The starting design is a 114-residue nanobody (VHH) directed at a PAS domain-containing protein from Pyruvatibacter mobilis. All structures are computed, and so is every judgment of whether a change strengthens, weakens or maintains binding. Numbering runs sequentially along each chain and follows no antibody scheme.

Target: MSSSDLPAAPDAGFTFVAAPSHPGAERLFAYWSEKCAGKAMPDRADINLADLSDIAPNLAITEPLEDGDFRIRLFGSALTQMTGEERTGMKVSEIGRSSPENAISRRWSAIQKAAISRGAPVFAVTKASSAERDHLIYHAVCLPLTHGGSEVGQILGALFTTYRQTGEAS

Starting design: QVQLVETGGGLVQPGGSLRLSCTASGFTFSDHFMTWYRQAPGKQRELVAVIVSKGNASNYTDSVRGRFTISRDNTKNMVYLQMNSLKPEDTAVYYCNVYKSDSWGQGTQVTVSS

A model of the two together, with the target as the first chain:
């Protein structure tokens, strides 16, 4: 167990980054920041999805469950297109259930757990080995929310894609 | 054109503190996120911290979280990095930048040595 943070394992296929790595992630981070209004994080009630219509297709909202899993409460149409599956209502552990060591489920659980443990924004980028064959880079953002309480109760997230470009740092 | 001038580096003992400053010009400062990067000898430049345009939220790489604080003053076009509890591994040249810009200043050297 890490003494400070629980970052993803090196074999999970992503790298944490300190700042948004995509304009949509920057947009969402700026919005979330405005809604903090002096608090460490906004409440879900402070989030109006109509304010985010320009990036709504890329949004997801998840909530932690008592057993350490997460339930997907909102899964944008662009995410459905990327994954080939509408996942609203699913648990994160159910993604790729036929493979218990599925990197996708492990990856999303780790990123969301980091947002919970930090009580702060988390940004991540998929490393080149999984993106090289598709020439896609995935940019993740997870922003904690309270949900009627004082602890993290939901996560406002998004996923964006770009093509791999020469000169990007790993 | 973007101009960035970093100051405030120096030699400090482990556990010490430094405050870096960056003066920025050539763009509408208050419209942009600002960042600090560092580059240790023989390593790639790494992002250390980011602050949103209004200054009301920030984020950090894990190795500095809880020790470093980024802040900004939009009336003076300045960004700061308060560095506390410094460690030898924080030794690097530190650069500020406009988020996503590839224009760089000369940086300021921070050396943490006992």
């Amino acid at each position: 167990m890490s003494s400070s943070d629980l970052p993803a394992a090196p074999d999970a296929g992503f790298t944490f980054v300190a700042a948004p790595s995509h304009p949509g992630a920057e947009r969402l981070f700026a919005y979330w920041s405005e809604k903090c209004a002096g608090k460490a994080m906004p409440d879900r009630a402070d989030i109006n999805l109509a304010d985010l219509s320009d990036i709504a297709p890329n949004l997801a909202i998840t909530e932690p469950l008592e057993d350490g899993d997460f339930r997907i409460r909102l899964f944008g149409s662009a995410l459905t297109q990327m994954t080939g599956e509408e996942r609203t209502g699913m648990k994160v552990s159910e993604i790729g259930r036929s493979s218990p060591e599925n990197a996708i489920s492990r990856r999303w659980s780790a990123i969301q757990k980091a947002a919970i443990s930090r009580g702060a924004p988390v940004f991540a980028v998929t490393k080149a080995s999984s993106a090289e064959r598709d020439h896609l880079i995935y940019h993740a953002v997870c922003l904690p929310l309270t949900h009627g309480g004082s602890e993290v109760g939901q996560i406002l997230g998004a996923l964006f894609t770009t093509y791999r470009q020469t000169g990007e740092a790993s | 054109q973007v101009q960035l001038v970093e100051t405030g580096g120096g030699l400090v003992q482990p556990g010490g503190s430094l405050r870096l400053s960056c003066t920025a010009s050539g763009f509408t400062f208050s419209d942009h996120f600002m960042t600090w990067y560092r580059q240790a000898p023989g390593k790639q430049r790494e992002l250390v911290a980011v602050i949103v345009s209004k200054g009301n939220a920030s984020n950090y790489t894990d190795s500095v979280r809880g020790r470093f604080t980024i802040s900004r003053d939009n009336t003076k076009n300045m960004v700061y990095l308060q560095m506390n509890s410094l460690k030898p591994e924080d030794t690097a040249v530190y650069y500020c930048n406009v988020y996503k810009s590839d224009s760089w200043g000369q940086g300021t050297q921070v050396t943490v040595s006992s």

The binder's F33 (CDR1), V52 and A57 (CDR2) lie against a target helix carrying E26, F29, A30, S33 and E34. Binder K54 and K100 form salt bridges with target E34 and E26, respectively. Binder L47, V50, N59 and Y99 follow the target loop from A18 to P20, while framework D62 pairs with target R118. This design is the first baseline.

## Design 1: F33M, N56Y, A57L

Binder F33 rests on target E26, F29 and A30. In CDR2, N56 hydrogen-bonds to the backbone of target S33, and A57 sits against target F29 and S33. The predicted effect of the three changes on binding is strongly negative, and the baseline stays.

No reliable pose emerges. Losing an aromatic ring while adding bulk beside the helix may spoil the fit, but the changes cannot be separated.

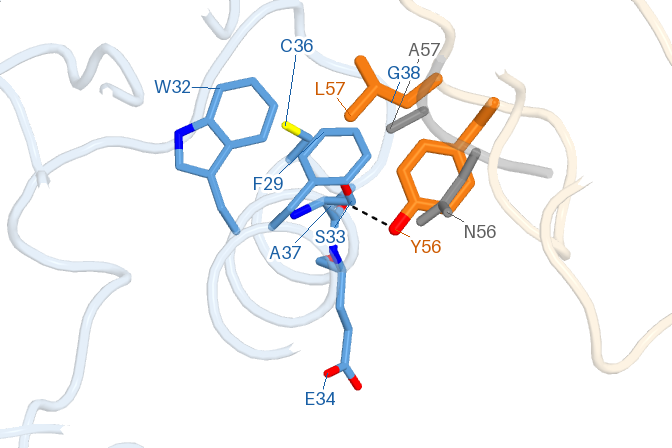
N56Y and A57L are shown near target F29, W32, S33 and E34, with old side chains gray, new ones orange and target residues blue. Throughout, dashed lines are the polar contacts of just the one model drawn; the description keeps to bonds found in a majority of the models.

## Design 2: V52T, Y99K

Binder V52 contacts target F29 and S33. Y99, in CDR3, lies against target P20 and E26 and hydrogen-bonds to the P20 backbone. The variant likely binds more tightly than the baseline, according to the prediction, and both changes are carried forward.

T52 keeps the F29 contact, and K99 keeps the backbone bond but loses the ring's packing. Binder N56 gains a hydrogen bond to target S33. Threonine adds polarity at about the size of valine, which may suit a site beside a serine.

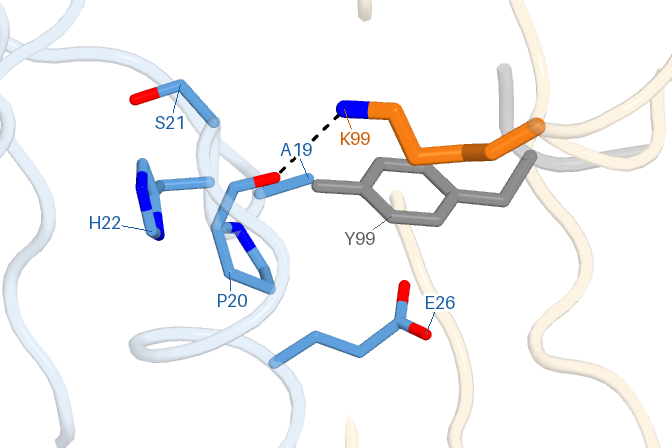
Y99K is shown with target A19, P20 and E26.

## Design 3: F33W, S58T, K99Y

Binder F33 now covers target P20, E26, F29 and A30. S58, in CDR2, only grazes target F29, and K99 bonds to the target P20 backbone. For this variant the computed strength of binding grows, and it becomes the baseline.

W33 covers the same residues, while T58 makes no lasting contact. Y99 again packs against P20 and E26, and binder K100 regains its salt bridge with E26, although binder N56 loses its new bond. More aromatic surface around target P20 plausibly contributes.

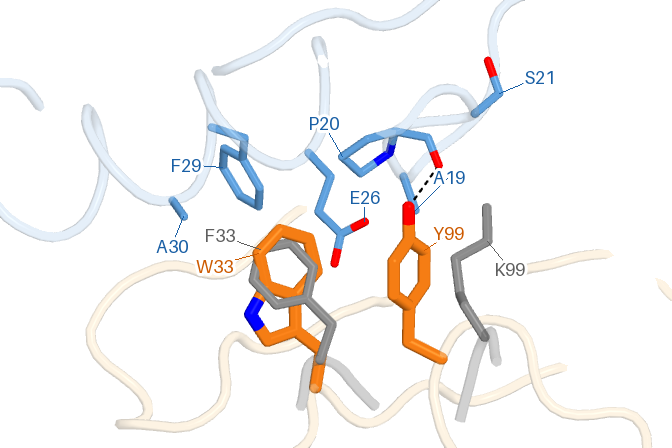
F33W and K99Y are shown with target P20, E26, F29 and A30.

## Design 4: T58M, Y99I

Binder T58 has no persistent partner, whereas Y99 both packs and hydrogen-bonds at target P20 and contacts E26. These changes sharply lower predicted affinity and are dropped.

M58 also finds no partner, and I99 only brushes target A19, P20 and E26. A short, branched side chain probably cannot cover the surface that the ring does, though M58 may share the cost.

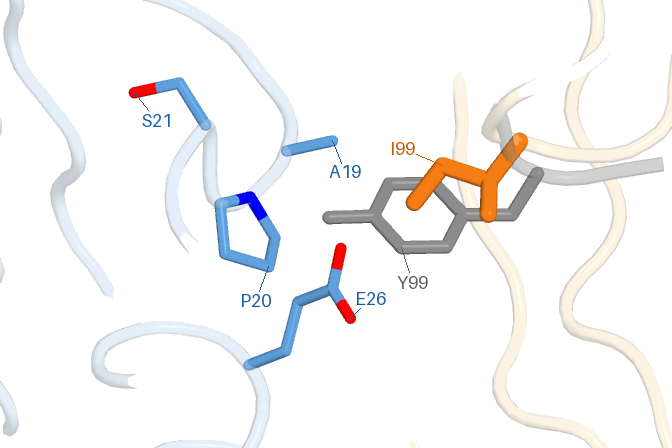
Y99I is shown with target A19, P20 and E26.

## Design 5: N56R, Y99F

Binder N56 touches target S33 and hydrogen-bonds to its backbone and to E34. Y99 retains its contacts with target P20 and E26. Compared with the baseline, the pair is predicted to enhance affinity, and both changes are adopted.

R56 forms a salt bridge with E34 and bonds to its backbone. F99 gives up the hydrogen bond but extends its packing to target A19. Binder T52 and the A57 backbone now hydrogen-bond to target S33, and A57 reaches target W32. Charge pairing and a closer fit along the helix could both help.

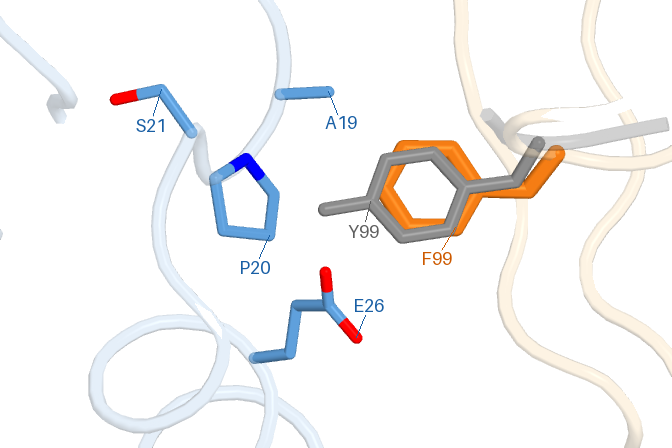
Y99F is shown with target A19, P20 and E26.

## Design 6: T52D, A57S

Binder T52 and A57 both sit against target F29 and S33 and hydrogen-bond to S33, and A57 also touches target W32. The modelled effect on binding is strongly negative, so the baseline is retained.

D52 makes only marginal contact with S33. S57 bonds to S33 but loses W32, and binder K54 and R56 both lose their salt bridges to target E34. An acid placed near an aromatic ring and an acidic helix probably unsettles the loop.

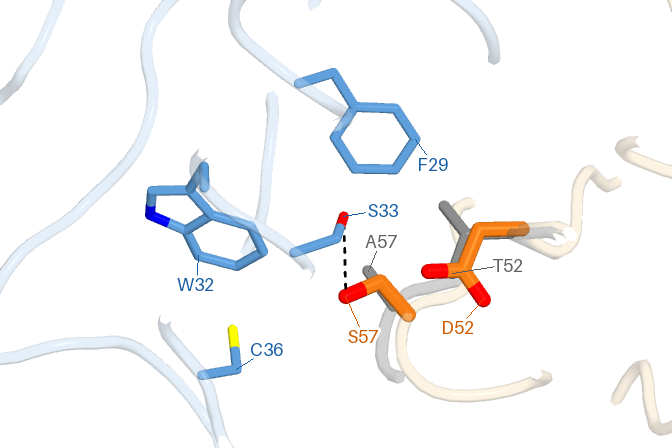
T52D and A57S are shown with target F29, W32 and S33.

## Design 7: T58D, N59Y

Binder T58 lightly touches target P121. N59 hydrogen-bonds to the backbones of target A18 and P121 and packs against both and F123. Predicted binding is much looser than the baseline's, and neither change is kept.

The complex has no dependable pose. Asparagine's compact amide can bridge two stretches of backbone, which tyrosine is unlikely to do, but the added charge at 58 may also matter.

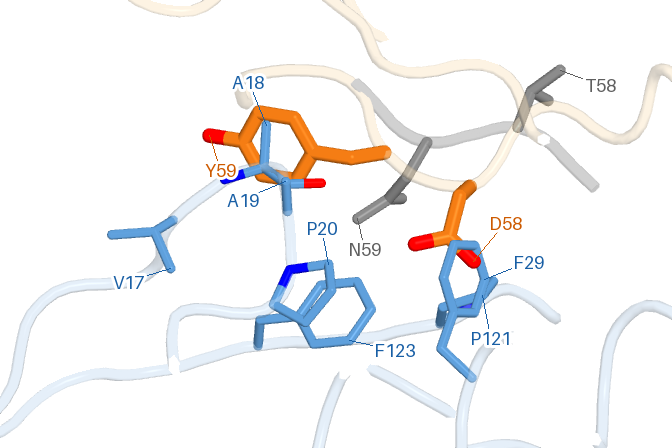
T58D and N59Y, laid onto the earlier design's pose, are shown with target A18, P121 and F123.

## Design 8: T52Y, N59S, F99Y

Binder T52 lies at target F29 and S33, N59 links target A18 and P121, and F99 covers target A19, P20 and E26. For this variant the expected strength of binding shrinks, leaving the baseline in place.

Y52 trades F29 for target A30 and a hydrogen bond to E34, and the binder A57 backbone loses its bond to S33. S59 holds A18 but not P121. Y99 bonds to E26 and the P20 backbone. These new hydrogen bonds apparently do not make up for the disturbed CDR2 fit.

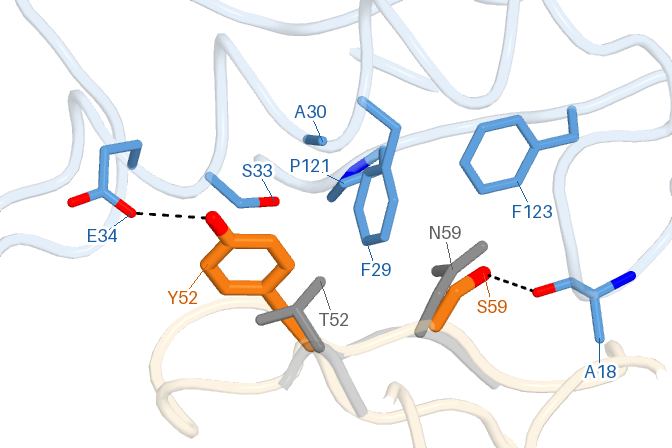
T52Y and N59S are shown with target A18, F29, S33, E34 and P121.

## Design 9: V50F, T52L

Binder V50, in CDR2, rests on target A19, and T52 packs and bonds at target S33 beside F29. The two changes greatly lower computed affinity and are discarded.

The model cannot place the binder with confidence. Both replacements are larger, and leucine lacks a hydroxyl, so crowding and a lost hydrogen bond are plausible causes.

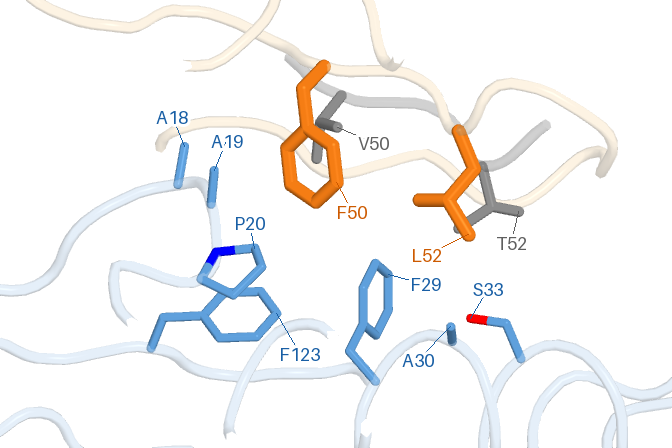
V50F and T52L are shown with target A19, F29 and S33.

## Design 10: T52F, N59S, F99L

Binder T52 bonds to target S33, N59 bonds to the target A18 and P121 backbones, and F99 packs around target P20. This combination is predicted to reduce affinity severely, and the baseline stands.

No trustworthy pose is obtained. N59S still allows a pose in design 8, which suggests that F52, L99 or their combination adds to the damage.

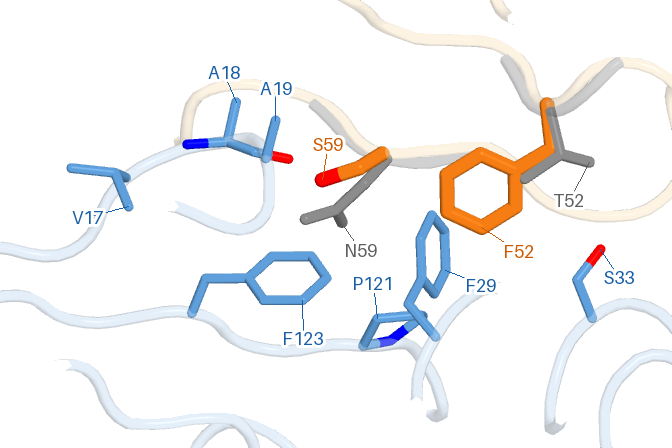
T52F and N59S, overlaid on the earlier design's pose, are shown with target A18, F29, S33 and F123.

## Design 11: T52I, R56S, F99W

Binder T52 contacts target F29 and S33, R56 pairs with target E34, and F99 spans target A19, P20 and E26. The predicted effect on binding is negative, and the changes are not retained.

I52 keeps the packing without the hydrogen bond, and S56 bonds to the S33 backbone. W99 bonds to E26 but leaves P20. Binder K54 also loses its salt bridge, and the A57 backbone its hydrogen bond. The weakened polar network at S33 and E34 is a likely cause.

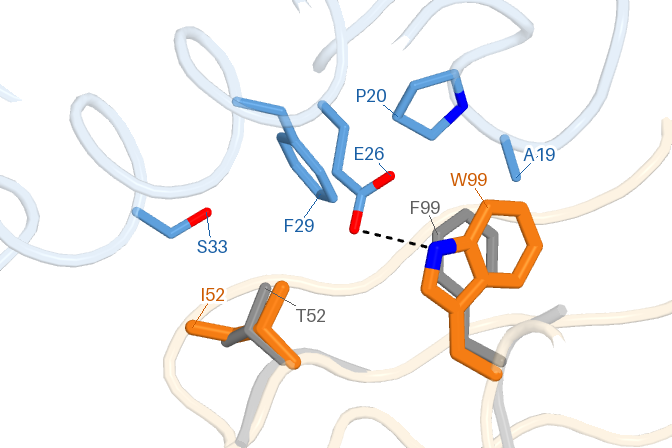
T52I and F99W are shown with target A19, P20, E26, F29 and S33.

## Design 12: V50I, K54L, F99W

Binder V50 touches target A19, K54 pairs with target E34, and F99 covers target A19, P20 and E26. Modelled binding is roughly on par with the baseline, which is kept.

I50 and W99 each contact only A19, and L54 has no stable partner. Binder R56 gains packing against target S33. The contacts do not readily explain why the losses cost so little, although R56 may be enough to satisfy E34.

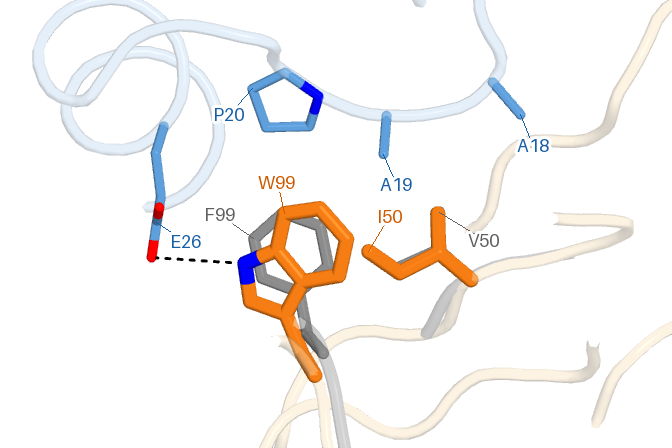
V50I and F99W are shown with target A19, P20 and E26.

## Design 13: A57N, F99Y

Binder A57 nestles against target F29, W32 and S33, and F99 lies on target A19, P20 and E26. For this variant the predicted strength of binding shrinks markedly, and the baseline is unchanged.

N57 touches the same residues and bonds to S33, while Y99 bonds to E26 and the P20 backbone. However, binder T52 loses its S33 bond, and N59 its packing against target P121. Since tyrosine at 99 serves in earlier baselines, the larger residue at 57 is the likelier cause, perhaps by displacing CDR2.

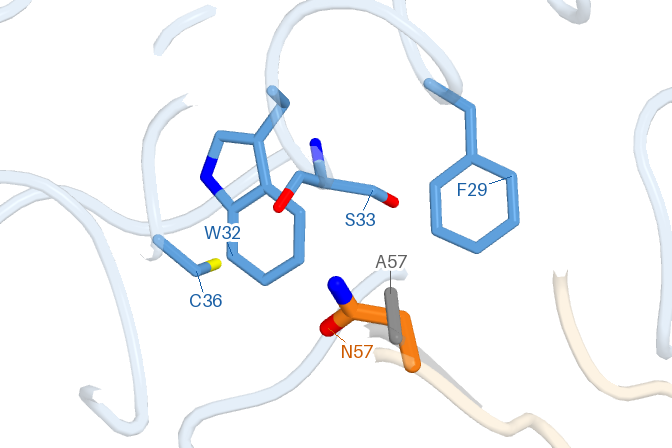
A57N is shown with target F29, W32 and S33.

## Design 14: V50S, R56K

Binder V50 packs against target A19, and R56 engages both the charge and the backbone of target E34. These changes lower expected affinity substantially and are set aside.

No convincing pose results. Serine removes nonpolar surface, and lysine keeps the charge but has fewer hydrogen-bond donors than arginine. Either could be responsible.

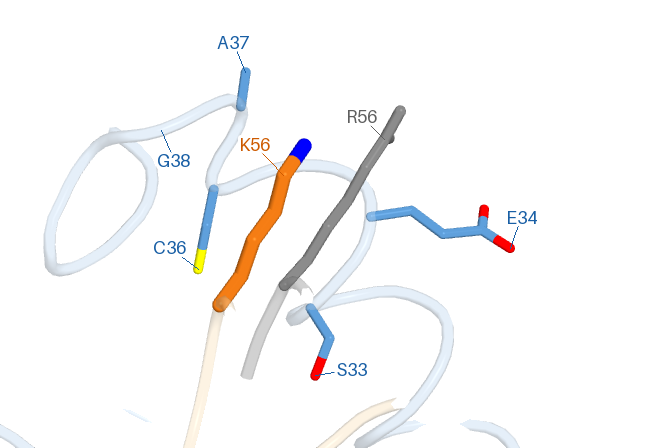
R56K is shown with target S33, E34 and G38.

## Design 15: T52N, T58I

Binder T52 sits against target F29 and bonds to S33, while T58 just reaches target P121. The pair is predicted to reduce affinity greatly, so the baseline remains.

The binder's placement is uncertain. Asparagine is polar but lacks threonine's methyl group and branched shape, which may matter beside F29. An effect of I58 on the binder's own structure cannot be excluded.

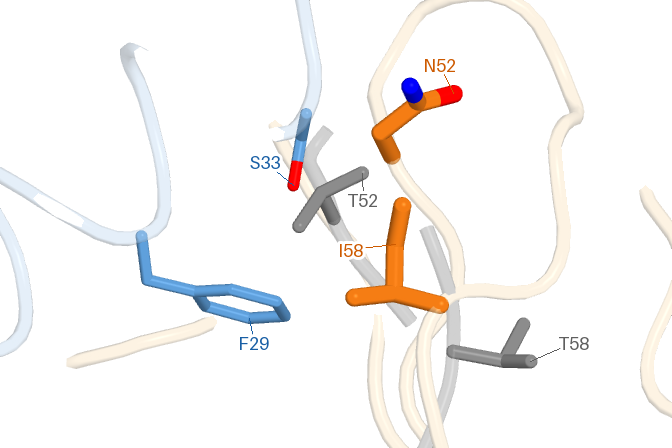
T52N and T58I are shown with target F29 and S33.

## Design 16: K54T, N59G

Binder K54 pairs with target E34, and N59 sits among target A18, P121 and F123. The computed effect on binding is strongly negative, and both changes are dropped.

T54 and G59 make only faint contacts. Binder D62 gains target F16, but F99 loses target A19 and P20, and the A57 backbone loses its bond to target S33. Because design 12 tolerates losing K54, removal of the N59 side chain is probably the larger cost.

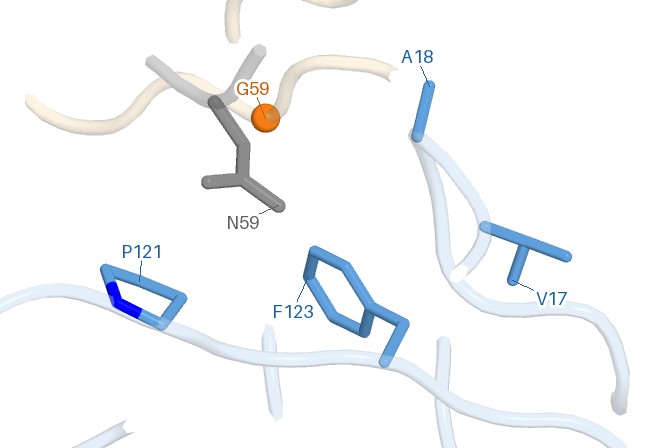
N59G is shown with target A18, P121 and F123.

## Final design and target preferences

Design 5 is the best overall. It differs from the start by F33W, V52T, N56R, S58T and Y99F, has a confidently modelled interface, and is predicted to bind far better.

Final design: QVQLVETGGGLVQPGGSLRLSCTASGFTFSDHWMTWYRQAPGKQRELVAVITSKGRATNYTDSVRGRFTISRDNTKNMVYLQMNSLKPEDTAVYYCNVFKSDSWGQGTQVTVSS

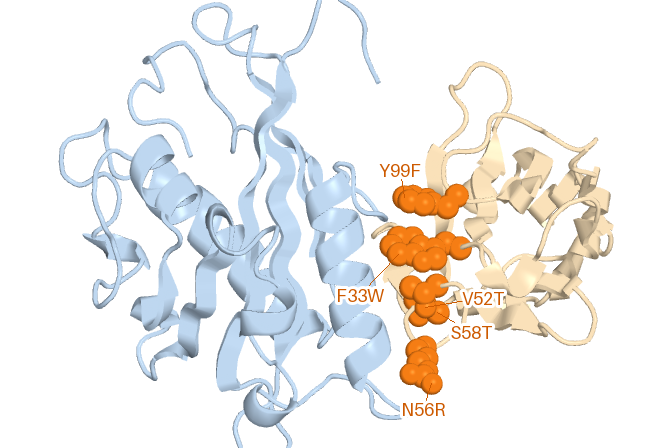
The final complex is shown with the target pale blue, the binder pale orange and side chains that differ from the start as orange spheres.

Every design combines changes, so preferences at single positions are inferences. The predictions favor aromatic cover around target P20 and E26, supplied by binder W33 and F99, with W33 also reaching target F29 and A30. They favor a modest hydrophobic residue, valine or isoleucine, at binder 50 against target A19. Beside target F29 and S33 they favor small side chains, namely threonine at binder 52 and alanine at 57.

Among polar contacts, the predictions favor binder N59 bridging the target A18 and P121 backbones, and positive charge facing the helix's glutamates. Binder R56 meets target E34 and K100 meets target E26, while K54 appears more dispensable. Binder 58 makes little contact, yet designs that replace its threonine fare poorly, so it cannot be assumed free to vary.

The predictions disfavor bulk or negative charge at binder 52, enlargement of 57, replacement of N59, and isoleucine or leucine at 99. Extra hydrogen bonds do not appear to compensate for disturbing the close fit of CDR2.